# Nanobody designs against an HNH endonuclease from Cyanophyceae

Target sequence: MGRHPQVNQRVVLLLKRQKGICPFCRLFFRDRDLLEIDHIIPRSQGGLDEFKNLQLLHRHCHDAKSAKDSR

Starting nanobody, numbered sequentially along the chain: QVQLVESGGGLVQAGGSLRLSCAASRRTSILLFMAWFRQAPGKEREFVAKISFITGTITYGDSVKGRFTISRDKGKNTVYLQMDSLKPEDTAVYYCAAEFLEGLGPSFLMRYYWGQGTQVTVSS

A model of the two together, with the target as the first chain:
């Protein structure tokens, strides 16, 4: 089942803005990669749920950033 | 699963034309781009053309610029390759490829799919 249309639209726009590159590790998204939408400034730290505060990361990069943010 | 179905290959004389088609069967994933590659006997697979289904951006391999045209039918997840001024050097198996994002729980999975290929033979 596909995701909600608004989520799919955000993912497409993020891929376009990022030119297919993960901003955490600076590598391209490749076949079989898992990708996650990330709040640049976490919501727990006051970040807003808006396009400017979103990025697309590899899942492993998202996990690494999340661990860092919670310190 | 996604299936890519190529058609339009065949035998043609040098200087002639062929049009290849490739249709993707999956409708619920986000299609990012479709592309054509080719492989002649004893050679490595070579990039031919790519079209983004997001931006419409088109890229060609150097050996086919000016002779081949890639296009799409957005409503059918279908890509076409118009091949003009064909040369014997264009003889190869032509493969369709597509890139999708598929929902997988909280994540998206990036998936590349390849077709089975269609033979193009250009006789002198």
């Amino acid at each position: 089942m596909g995701r909600h249309p608004q989520v799919n639209q955000r993912v497409v726009l993020l891929l376009k803005r990022q030119k297919g590159i993960c901003p955490f590790c600076r590598l391209f998204f490749r076949d079989r990669d898992l990708l996650e939408i990330d709040h640049i400034i976490p919501r727990s730290q006051g970040g807003l749920d808006e396009f400017k505060n979103l990025q697309l990361l590899h899942r492993h990069c998202h996990d690494a950033k999340s661990a860092k943010d919670s310190r | 699963q996604v299936q890519l179905v190529e058609s339009g290959g065949g035998l043609v004389q040098a200087g002639g034309s062929l049009r290849l088609s490739c249709a993707a069967s999956r409708r619920t994933s986000i299609l990012l781009f479709m592309a054509w590659f080719r492989q002649a006997p004893g050679k490595e697979r070579e990039f031919v053309a790519k079209i983004s289904f997001i931006t419409g951006t088109i890229t060609y391999g150097d050996s086919v610029k000016g002779r081949f045209t890639i296009s799409r039918d957005k409503g059918k997840n279908t890509v076409y390759l118009q091949m003009d001024s064909l040369k014997p050097e264009d003889t190869a198996v032509y493969y369709c490829a597509a890139e999708f994002l598929e929902g997988l729980g909280p994540s998206f999975l990036m998936r590349y799919y390849w077709g089975q290929g269609t033979q193009v033979t250009v006789s002198s």

Every structure and outcome here is a computed prediction, with no laboratory measurement behind it.

## Design 1: leucine in place of Phe108

The binder's Phe108, in CDR3, packs against target Arg3, Val7 and Val11 and forms backbone hydrogen bonds with target Leu35. For binding, is this design an improvement or a regression over the starting one?

Prediction: A regression. Leucine keeps the backbone pairing and Val11 but loses Arg3 and Val7. In this version of the loop, the larger ring probably fills the site better.

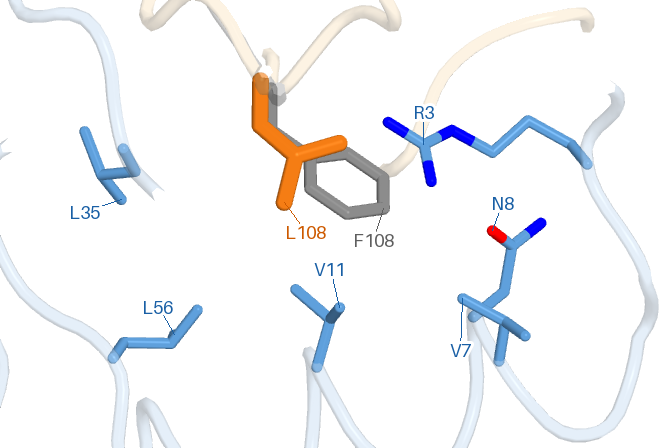
Leucine in place of Phe108 near target Val7, Val11 and Leu35, with the old side chain gray, the new one orange and target residues blue. The close-ups each come from a single predicted structure, whose polar contacts are dashed; the discussion ignores those that don't recur across predictions.

## Design 2: aspartate in place of Ser107

In CDR3, Ser107 hydrogen-bonds to target Glu36 and, through its backbone, to target Arg3. Does this design outperform the starting one at binding?

Prediction: No, it underperforms badly. No reliable bound structure emerges. Aspartate likely repels Glu36, where serine could donate a hydrogen bond.

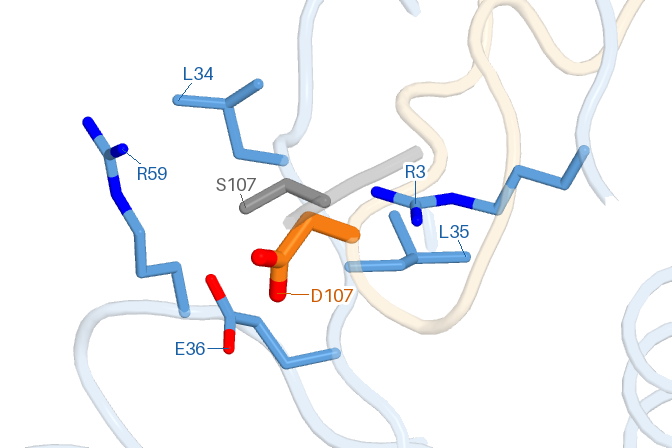
Aspartate in place of Ser107, laid onto the earlier pose near target Arg3, Glu36 and Arg59.

## Design 3: leucine in place of Glu99

Glu99, in CDR3, makes no lasting contact with the target. How does this substitution change affinity?

Prediction: It probably raises it, and this becomes the best design so far. Leu99 makes no lasting contact either. Binder Ile54 gains target Lys16, while binder Leu101 loses target Leu15. These shifts do not explain the gain, which may come indirectly from the loop's shape or charge.

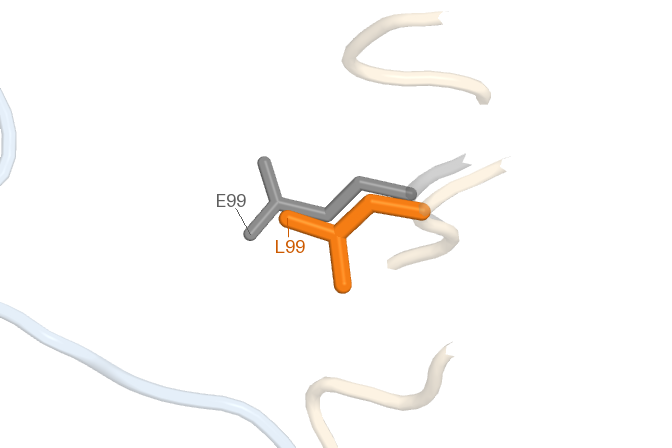
Leucine in place of Glu99, with no target residue close enough to draw.

## Design 4: serine in place of Phe33, proline in place of Gly103, glycine in place of Pro106, leucine in place of Phe108

Phe33, in CDR1, has no stable target contact. In CDR3, Gly103 grazes target Arg3, Pro106 grazes Arg3 and Glu36, and Phe108 lies against Arg3, Val7 and Val11. Is binding improved or set back relative to the best design so far?

Prediction: Improved, and all four substitutions carry forward. Ser33 and Pro103 make no lasting contact, Gly106 grazes target Glu36, and Leu108 keeps Val11 and the Leu35 pairing. The binder's backbone bonds to target Arg3 disappear, so contacts do not explain the gain. Moving proline and glycine may reshape the loop to suit leucine, but no single substitution can be credited.

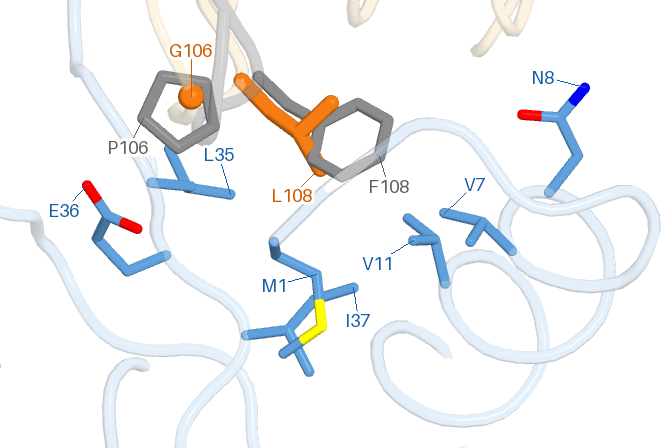
Leucine in place of Phe108 and glycine in place of Pro106, near target Val11, Leu35 and Glu36.

## Design 5: valine in place of Ile30, aspartate in place of Tyr112

Ile30, in CDR1, touches target Asn8 and Val11. Tyr112, in CDR3, rests on target Asp31 and bonds to it through the backbone. Does this design bind better than the best so far?

Prediction: No, it underperforms. Val30 trades target Val11 for Met1. Asp112 keeps its contacts but brings a negative charge beside target Asp31. Either lost packing or repulsion could be responsible.

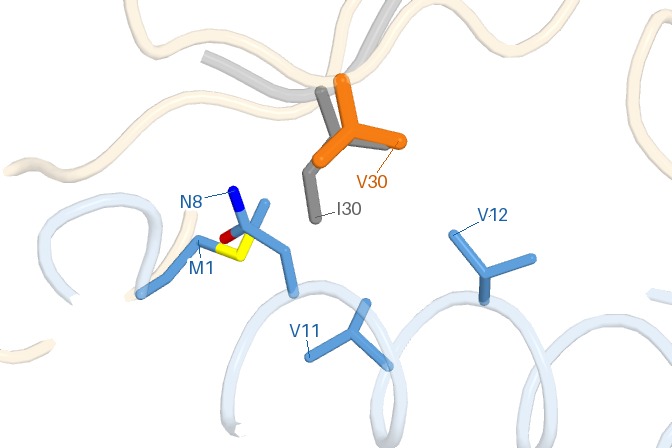
Valine in place of Ile30, near target Met1, Asn8 and Val11.

## Design 6: phenylalanine in place of Ile30 and Leu32, arginine in place of Leu101, leucine in place of Gly106

In CDR1, Ile30 meets target Asn8 and Val11, and Leu32 brushes Leu15. In CDR3, Leu101 packs against target Leu35, and Gly106 brushes Glu36. What happens to affinity?

Prediction: It probably falls sharply. The model finds no dependable binding arrangement. Added bulk, a charge against a hydrophobic patch and lost glycine flexibility are all plausible causes.

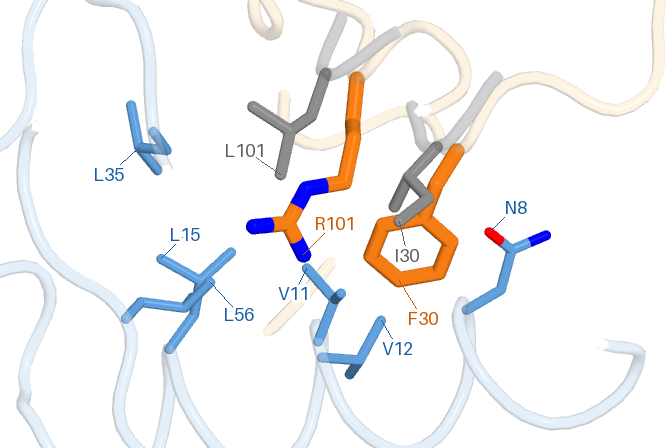
Arginine in place of Leu101 and phenylalanine in place of Ile30, laid onto the earlier pose near target Val11, Leu15 and Leu35.

## Design 7: glutamate in place of Leu104, valine in place of Tyr112

In CDR3, Leu104 only skims target Leu34, while Tyr112 sits against target Asp31. For binding, is this an improvement or a regression?

Prediction: Neither; it performs on par and is not kept. Glu104 packs against target Leu34, and Val112 preserves the packing and backbone bond with target Asp31. The aromatic ring appears dispensable.

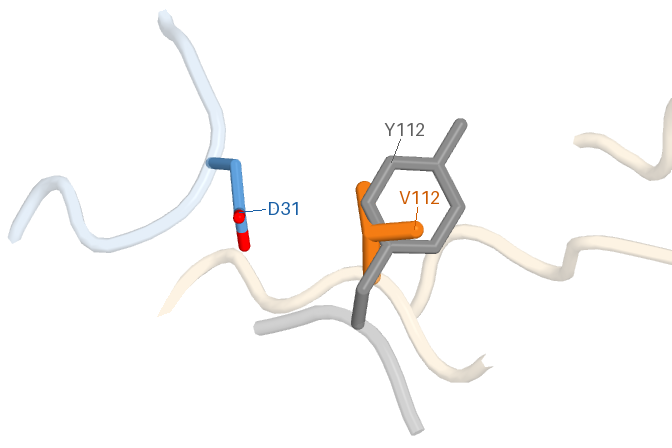
Valine in place of Tyr112, beside target Asp31.

## Design 8: threonine in place of Leu32, lysine in place of Tyr112

The binder's Leu32 lies at the edge of target Leu15, and Tyr112 contacts target Asp31. Does this design outperform the best so far at binding?

Prediction: Yes, it outperforms, and both substitutions carry forward. The new residues keep the old contacts. Binder Ile30 gains target Val12 as Ile54 loses it, while binder Thr55 reaches target Lys19 and Leu99 reaches Asp31. Lysine may suit the acidic Asp31, though no salt bridge appears and threonine could contribute.

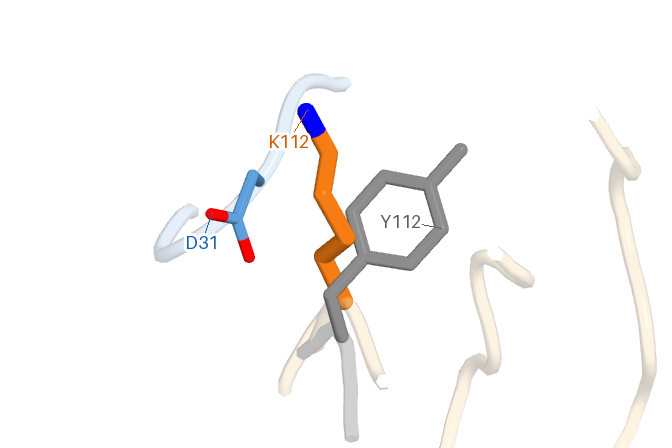
Lysine in place of Tyr112, beside target Asp31.

## Design 9: leucine in place of Ile30 and Ser107, valine in place of Leu108, phenylalanine in place of Leu109

Ile30 covers target Val11 and Val12. In CDR3, Ser107 hydrogen-bonds to target Glu36 and Arg59, Leu108 touches Val11, and Leu109 touches Arg32 and Leu34. How does affinity change?

Prediction: It probably drops steeply. Leu30 moves to target Val7, Val108 keeps its contacts, and Phe109 adds target Asp33. Leu107 packs against target Leu34, Glu36 and Arg59 without serine's hydrogen bonds. Covering charged groups without bonding to them is a likely cost, although the other substitutions may share the blame.

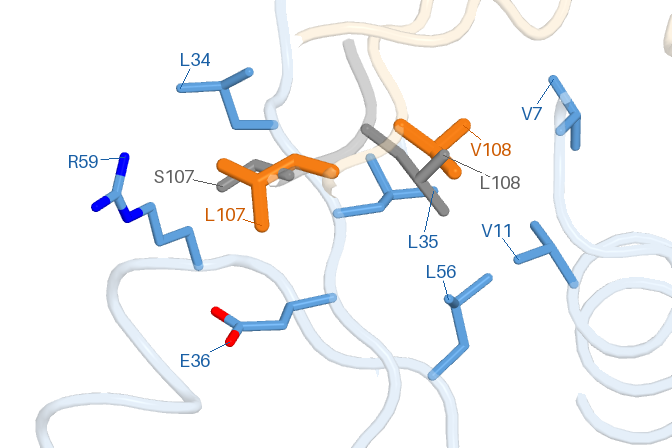
Valine in place of Leu108 and leucine in place of Ser107, near target Val11, Glu36 and Arg59.

## Design 10: asparagine in place of Thr28, valine in place of Ile54, phenylalanine in place of Leu108, leucine in place of Lys112

The backbone of Thr28, in CDR1, bonds to target Asn8. Ile54, in CDR2, touches target Leu15 and Lys16, while Leu108 meets target Val11 and Lys112 meets Asp31. Is binding better or worse than in the best design so far?

Prediction: Neither; it is on par and is not kept. Asn28 bonds to the backbone of target Val7, Val54 trades Leu15 for Lys19, Phe108 adds Ile37, and Leu112 holds Asp31. Unless effects cancel, position 108 accepts either large hydrophobic residue and 112 needs no positive charge.

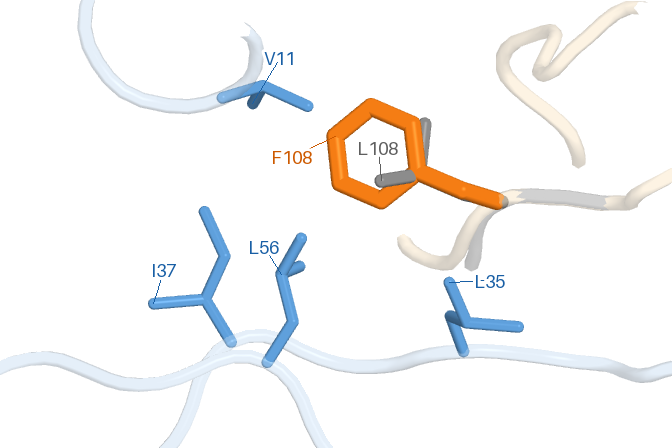
Phenylalanine in place of Leu108, near target Val11, Leu35 and Ile37.

## Design 11: threonine in place of Ile58, glutamate in place of Lys112

Ile58, in CDR2, has no lasting target contact, while Lys112 rests against target Asp31. Does this design outperform the best so far at binding?

Prediction: No, it underperforms. Thr58 also makes no steady contact. Glu112 retains the backbone bond but puts a like charge next to target Asp31, so repulsion is the likelier cause.

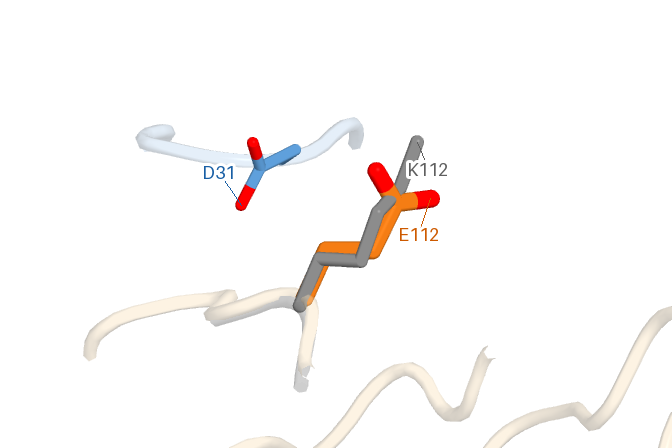
Glutamate in place of Lys112, beside target Asp31.

## Design 12: asparagine in place of Thr32, threonine in place of Ile54, lysine in place of Leu104, methionine in place of Leu109

Thr32 grazes target Leu15, and Ile54 packs against Leu15 and Lys16. Leu104 grazes target Leu34, and Leu109 packs against Arg32 and Leu34. How do these substitutions affect affinity?

Prediction: They probably lower it greatly. Thr54 loses target Lys16 and binder Met110 loses target Asp31, while the other new residues keep their contacts. Such small changes do not explain so large a drop.

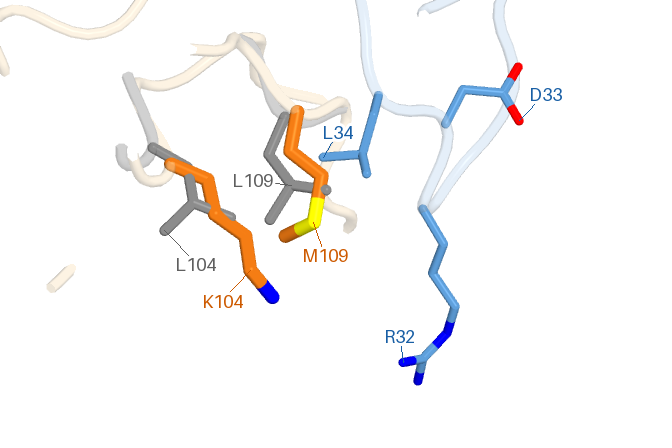
Methionine in place of Leu109 and lysine in place of Leu104, near target Arg32 and Leu34.

## Design 13: isoleucine in place of Leu104, aspartate in place of Leu108

Leu104 brushes target Leu34, while Leu108 touches target Val11 and pairs with the Leu35 backbone. For binding, is this an improvement or a regression?

Prediction: A regression. Ile104 behaves much like leucine. Asp108 keeps the backbone pairing but loses target Val11, probably because a short, charged side chain fits this hydrophobic site poorly.

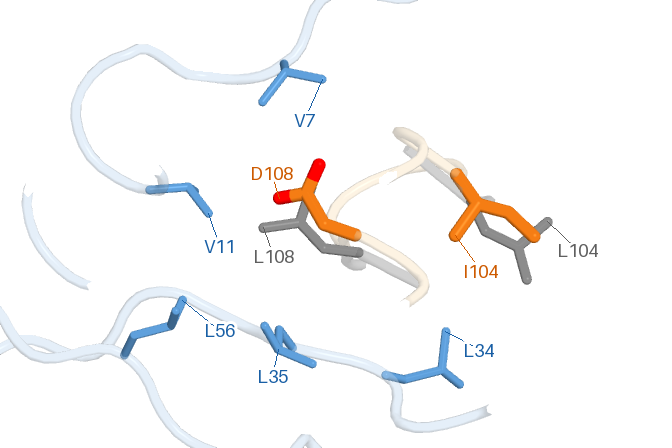
Aspartate in place of Leu108 and isoleucine in place of Leu104, near target Val11, Leu34 and Leu35.

## Design 14: isoleucine in place of Glu102, glutamate in place of Lys112

Glu102, in CDR3, makes no persistent target contact, and Lys112 adjoins target Asp31. Does this design bind better than the best so far?

Prediction: No, it underperforms. Ile102 gains no contact, and binder Thr55 loses target Lys19. Glu112 again sits near target Asp31, strengthening the case for repulsion.

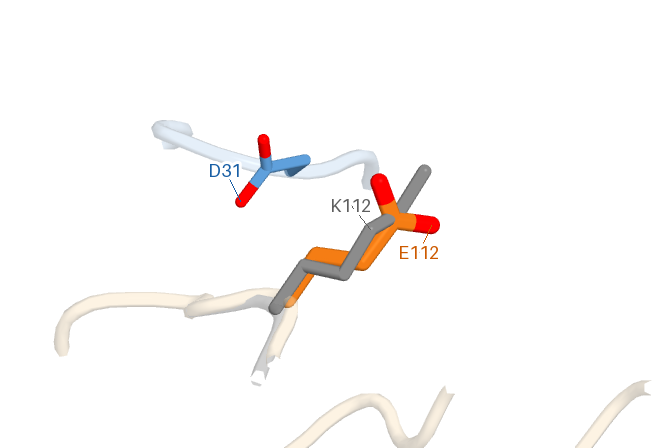
Glutamate in place of Lys112, next to target Asp31.

## Design 15: aspartate in place of Thr32, isoleucine in place of Leu99

The binder's Thr32 skims target Leu15, and Leu99 touches target Asp31. How does affinity change?

Prediction: It probably stays about the same, and neither substitution is kept. Binder Asp32 still skims target Leu15, while Ile99 loses target Asp31 and contacts elsewhere are both gained and lost. Both positions seem peripheral.

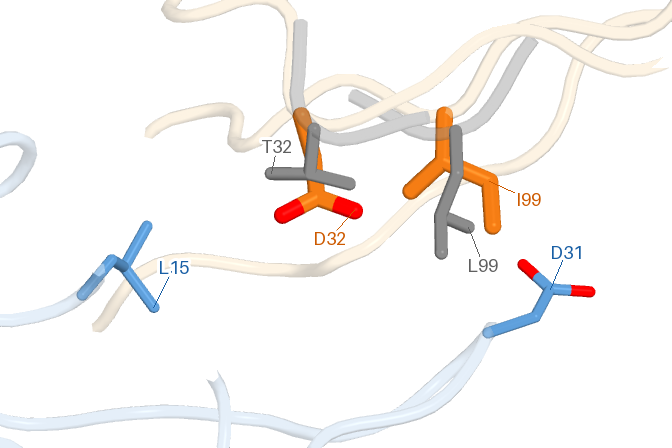
Isoleucine in place of Leu99 and aspartate in place of Thr32, with target Asp31 and Leu15.

## Design 16: glutamate in place of Thr55, serine in place of Met110

Thr55, in CDR2, touches target Lys19. Met110, in CDR3, lies across target Phe29, Arg30 and Asp31 and pairs with the backbone of Arg32 and Asp33. Is binding improved or set back?

Prediction: Set back severely. Glu55 only grazes target Lys19. Ser110 keeps the pairing, bonds to the target's Arg30 backbone and touches Asp33, but loses methionine's packing. That loss is the likelier cause, though it is not tested alone.

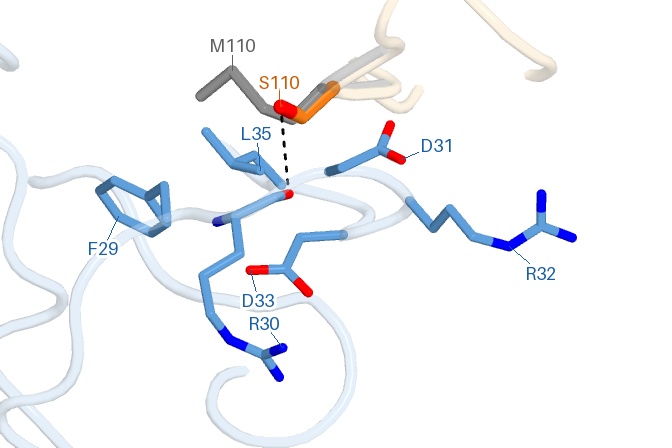
Serine in place of Met110, near target Phe29, Arg30, Asp31 and Asp33.

## Design 17: asparagine in place of Thr28, glycine in place of Ser29

In CDR1, the Thr28 backbone bonds to target Asn8, while Ser29 has no steady partner. Does this design outperform the best so far at binding?

Prediction: No, they perform alike, and the substitutions are dropped. Neither new residue holds a target contact, suggesting that the bond to Asn8 contributes little.

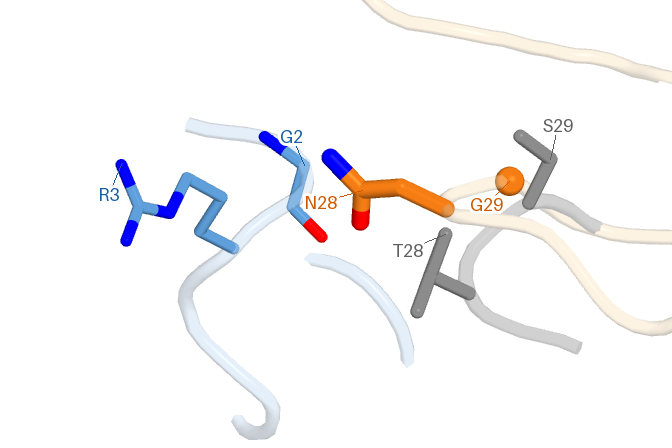
Asparagine in place of Thr28 and glycine in place of Ser29, near target Gly2 and Arg3.

## Design 18: isoleucine in place of Glu102

The binder's Glu102 has no lasting contact with the target. How does this substitution alone change affinity?

Prediction: It probably leaves it unchanged, and it is not kept. Ile102 makes no steady contact either. This points to Glu112 as the source of the loss in design 14.

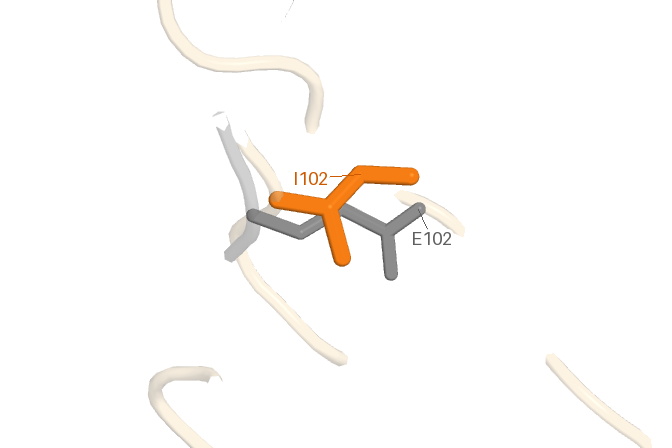
Isoleucine in place of Glu102, with no target residue close enough to draw.

## Design 19: methionine in place of Leu99

The binder's Leu99 packs against target Asp31. For binding, is methionine an improvement or a regression?

Prediction: Neither; it performs on par and is not kept. Met99 retains target Asp31, though binder Met110 loses it. Position 99 appears to accept several hydrophobic shapes.

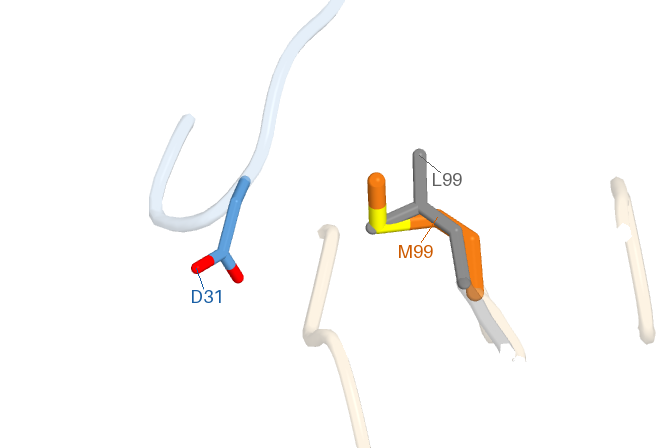
Methionine in place of Leu99, beside target Asp31.

## The resulting nanobody

The best design overall is design 8: QVQLVESGGGLVQAGGSLRLSCAASRRTSILTSMAWFRQAPGKEREFVAKISFITGTITYGDSVKGRFTISRDKGKNTVYLQMDSLKPEDTAVYYCAALFLEPLGGSLLMRKYWGQGTQVTVSS

It carries Thr32, Ser33, Leu99, Pro103, Gly106, Leu108 and Lys112. Its interface is modelled with confidence, and it is predicted to bind far better than the starting nanobody.

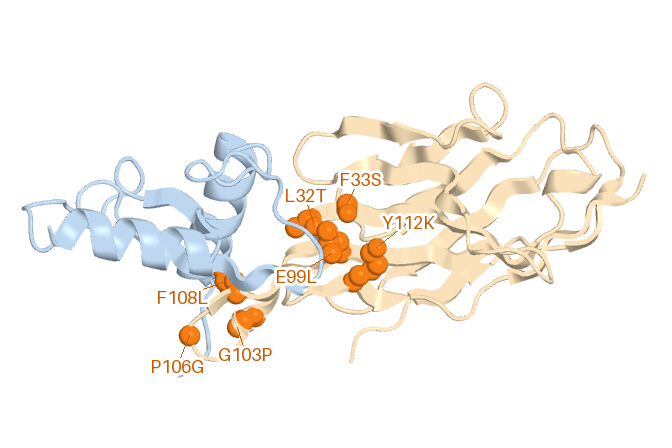
The final complex, with the target pale blue, the binder pale orange and side chains that differ from the start as orange spheres.

## What this target wants from a binder

The predictions favor a CDR3 whose residues 108 and 110 pair with the target backbone at Leu35, Arg32 and Asp33. That pairing survives in several designs predicted to bind worse, so side chains appear to matter too. The favored ones are serine at 107 to hydrogen-bond with target Glu36 and Arg59, leucine or phenylalanine at 108 against Val11, leucine at 109 against Arg32 and Leu34, and methionine at 110 across Phe29, Arg30 and Asp31.

Binder Leu101 adds packing on target Leu35, while binder Ile30, Ile54 and Thr55 cover the target's Val11 to Lys19 stretch. Their individual importance is less certain, since none is changed alone. The predictions also favor a hydrophobic residue over glutamate at 99, and lysine or an uncharged residue at 112. Binder positions 28, 29 and 102 look tolerant.

The clearest thing to avoid is negative charge at 107 or 112, beside target Glu36 and Asp31. Designs with aspartate at 108 or serine at 110 are also predicted to bind worse, probably because they give up hydrophobic packing.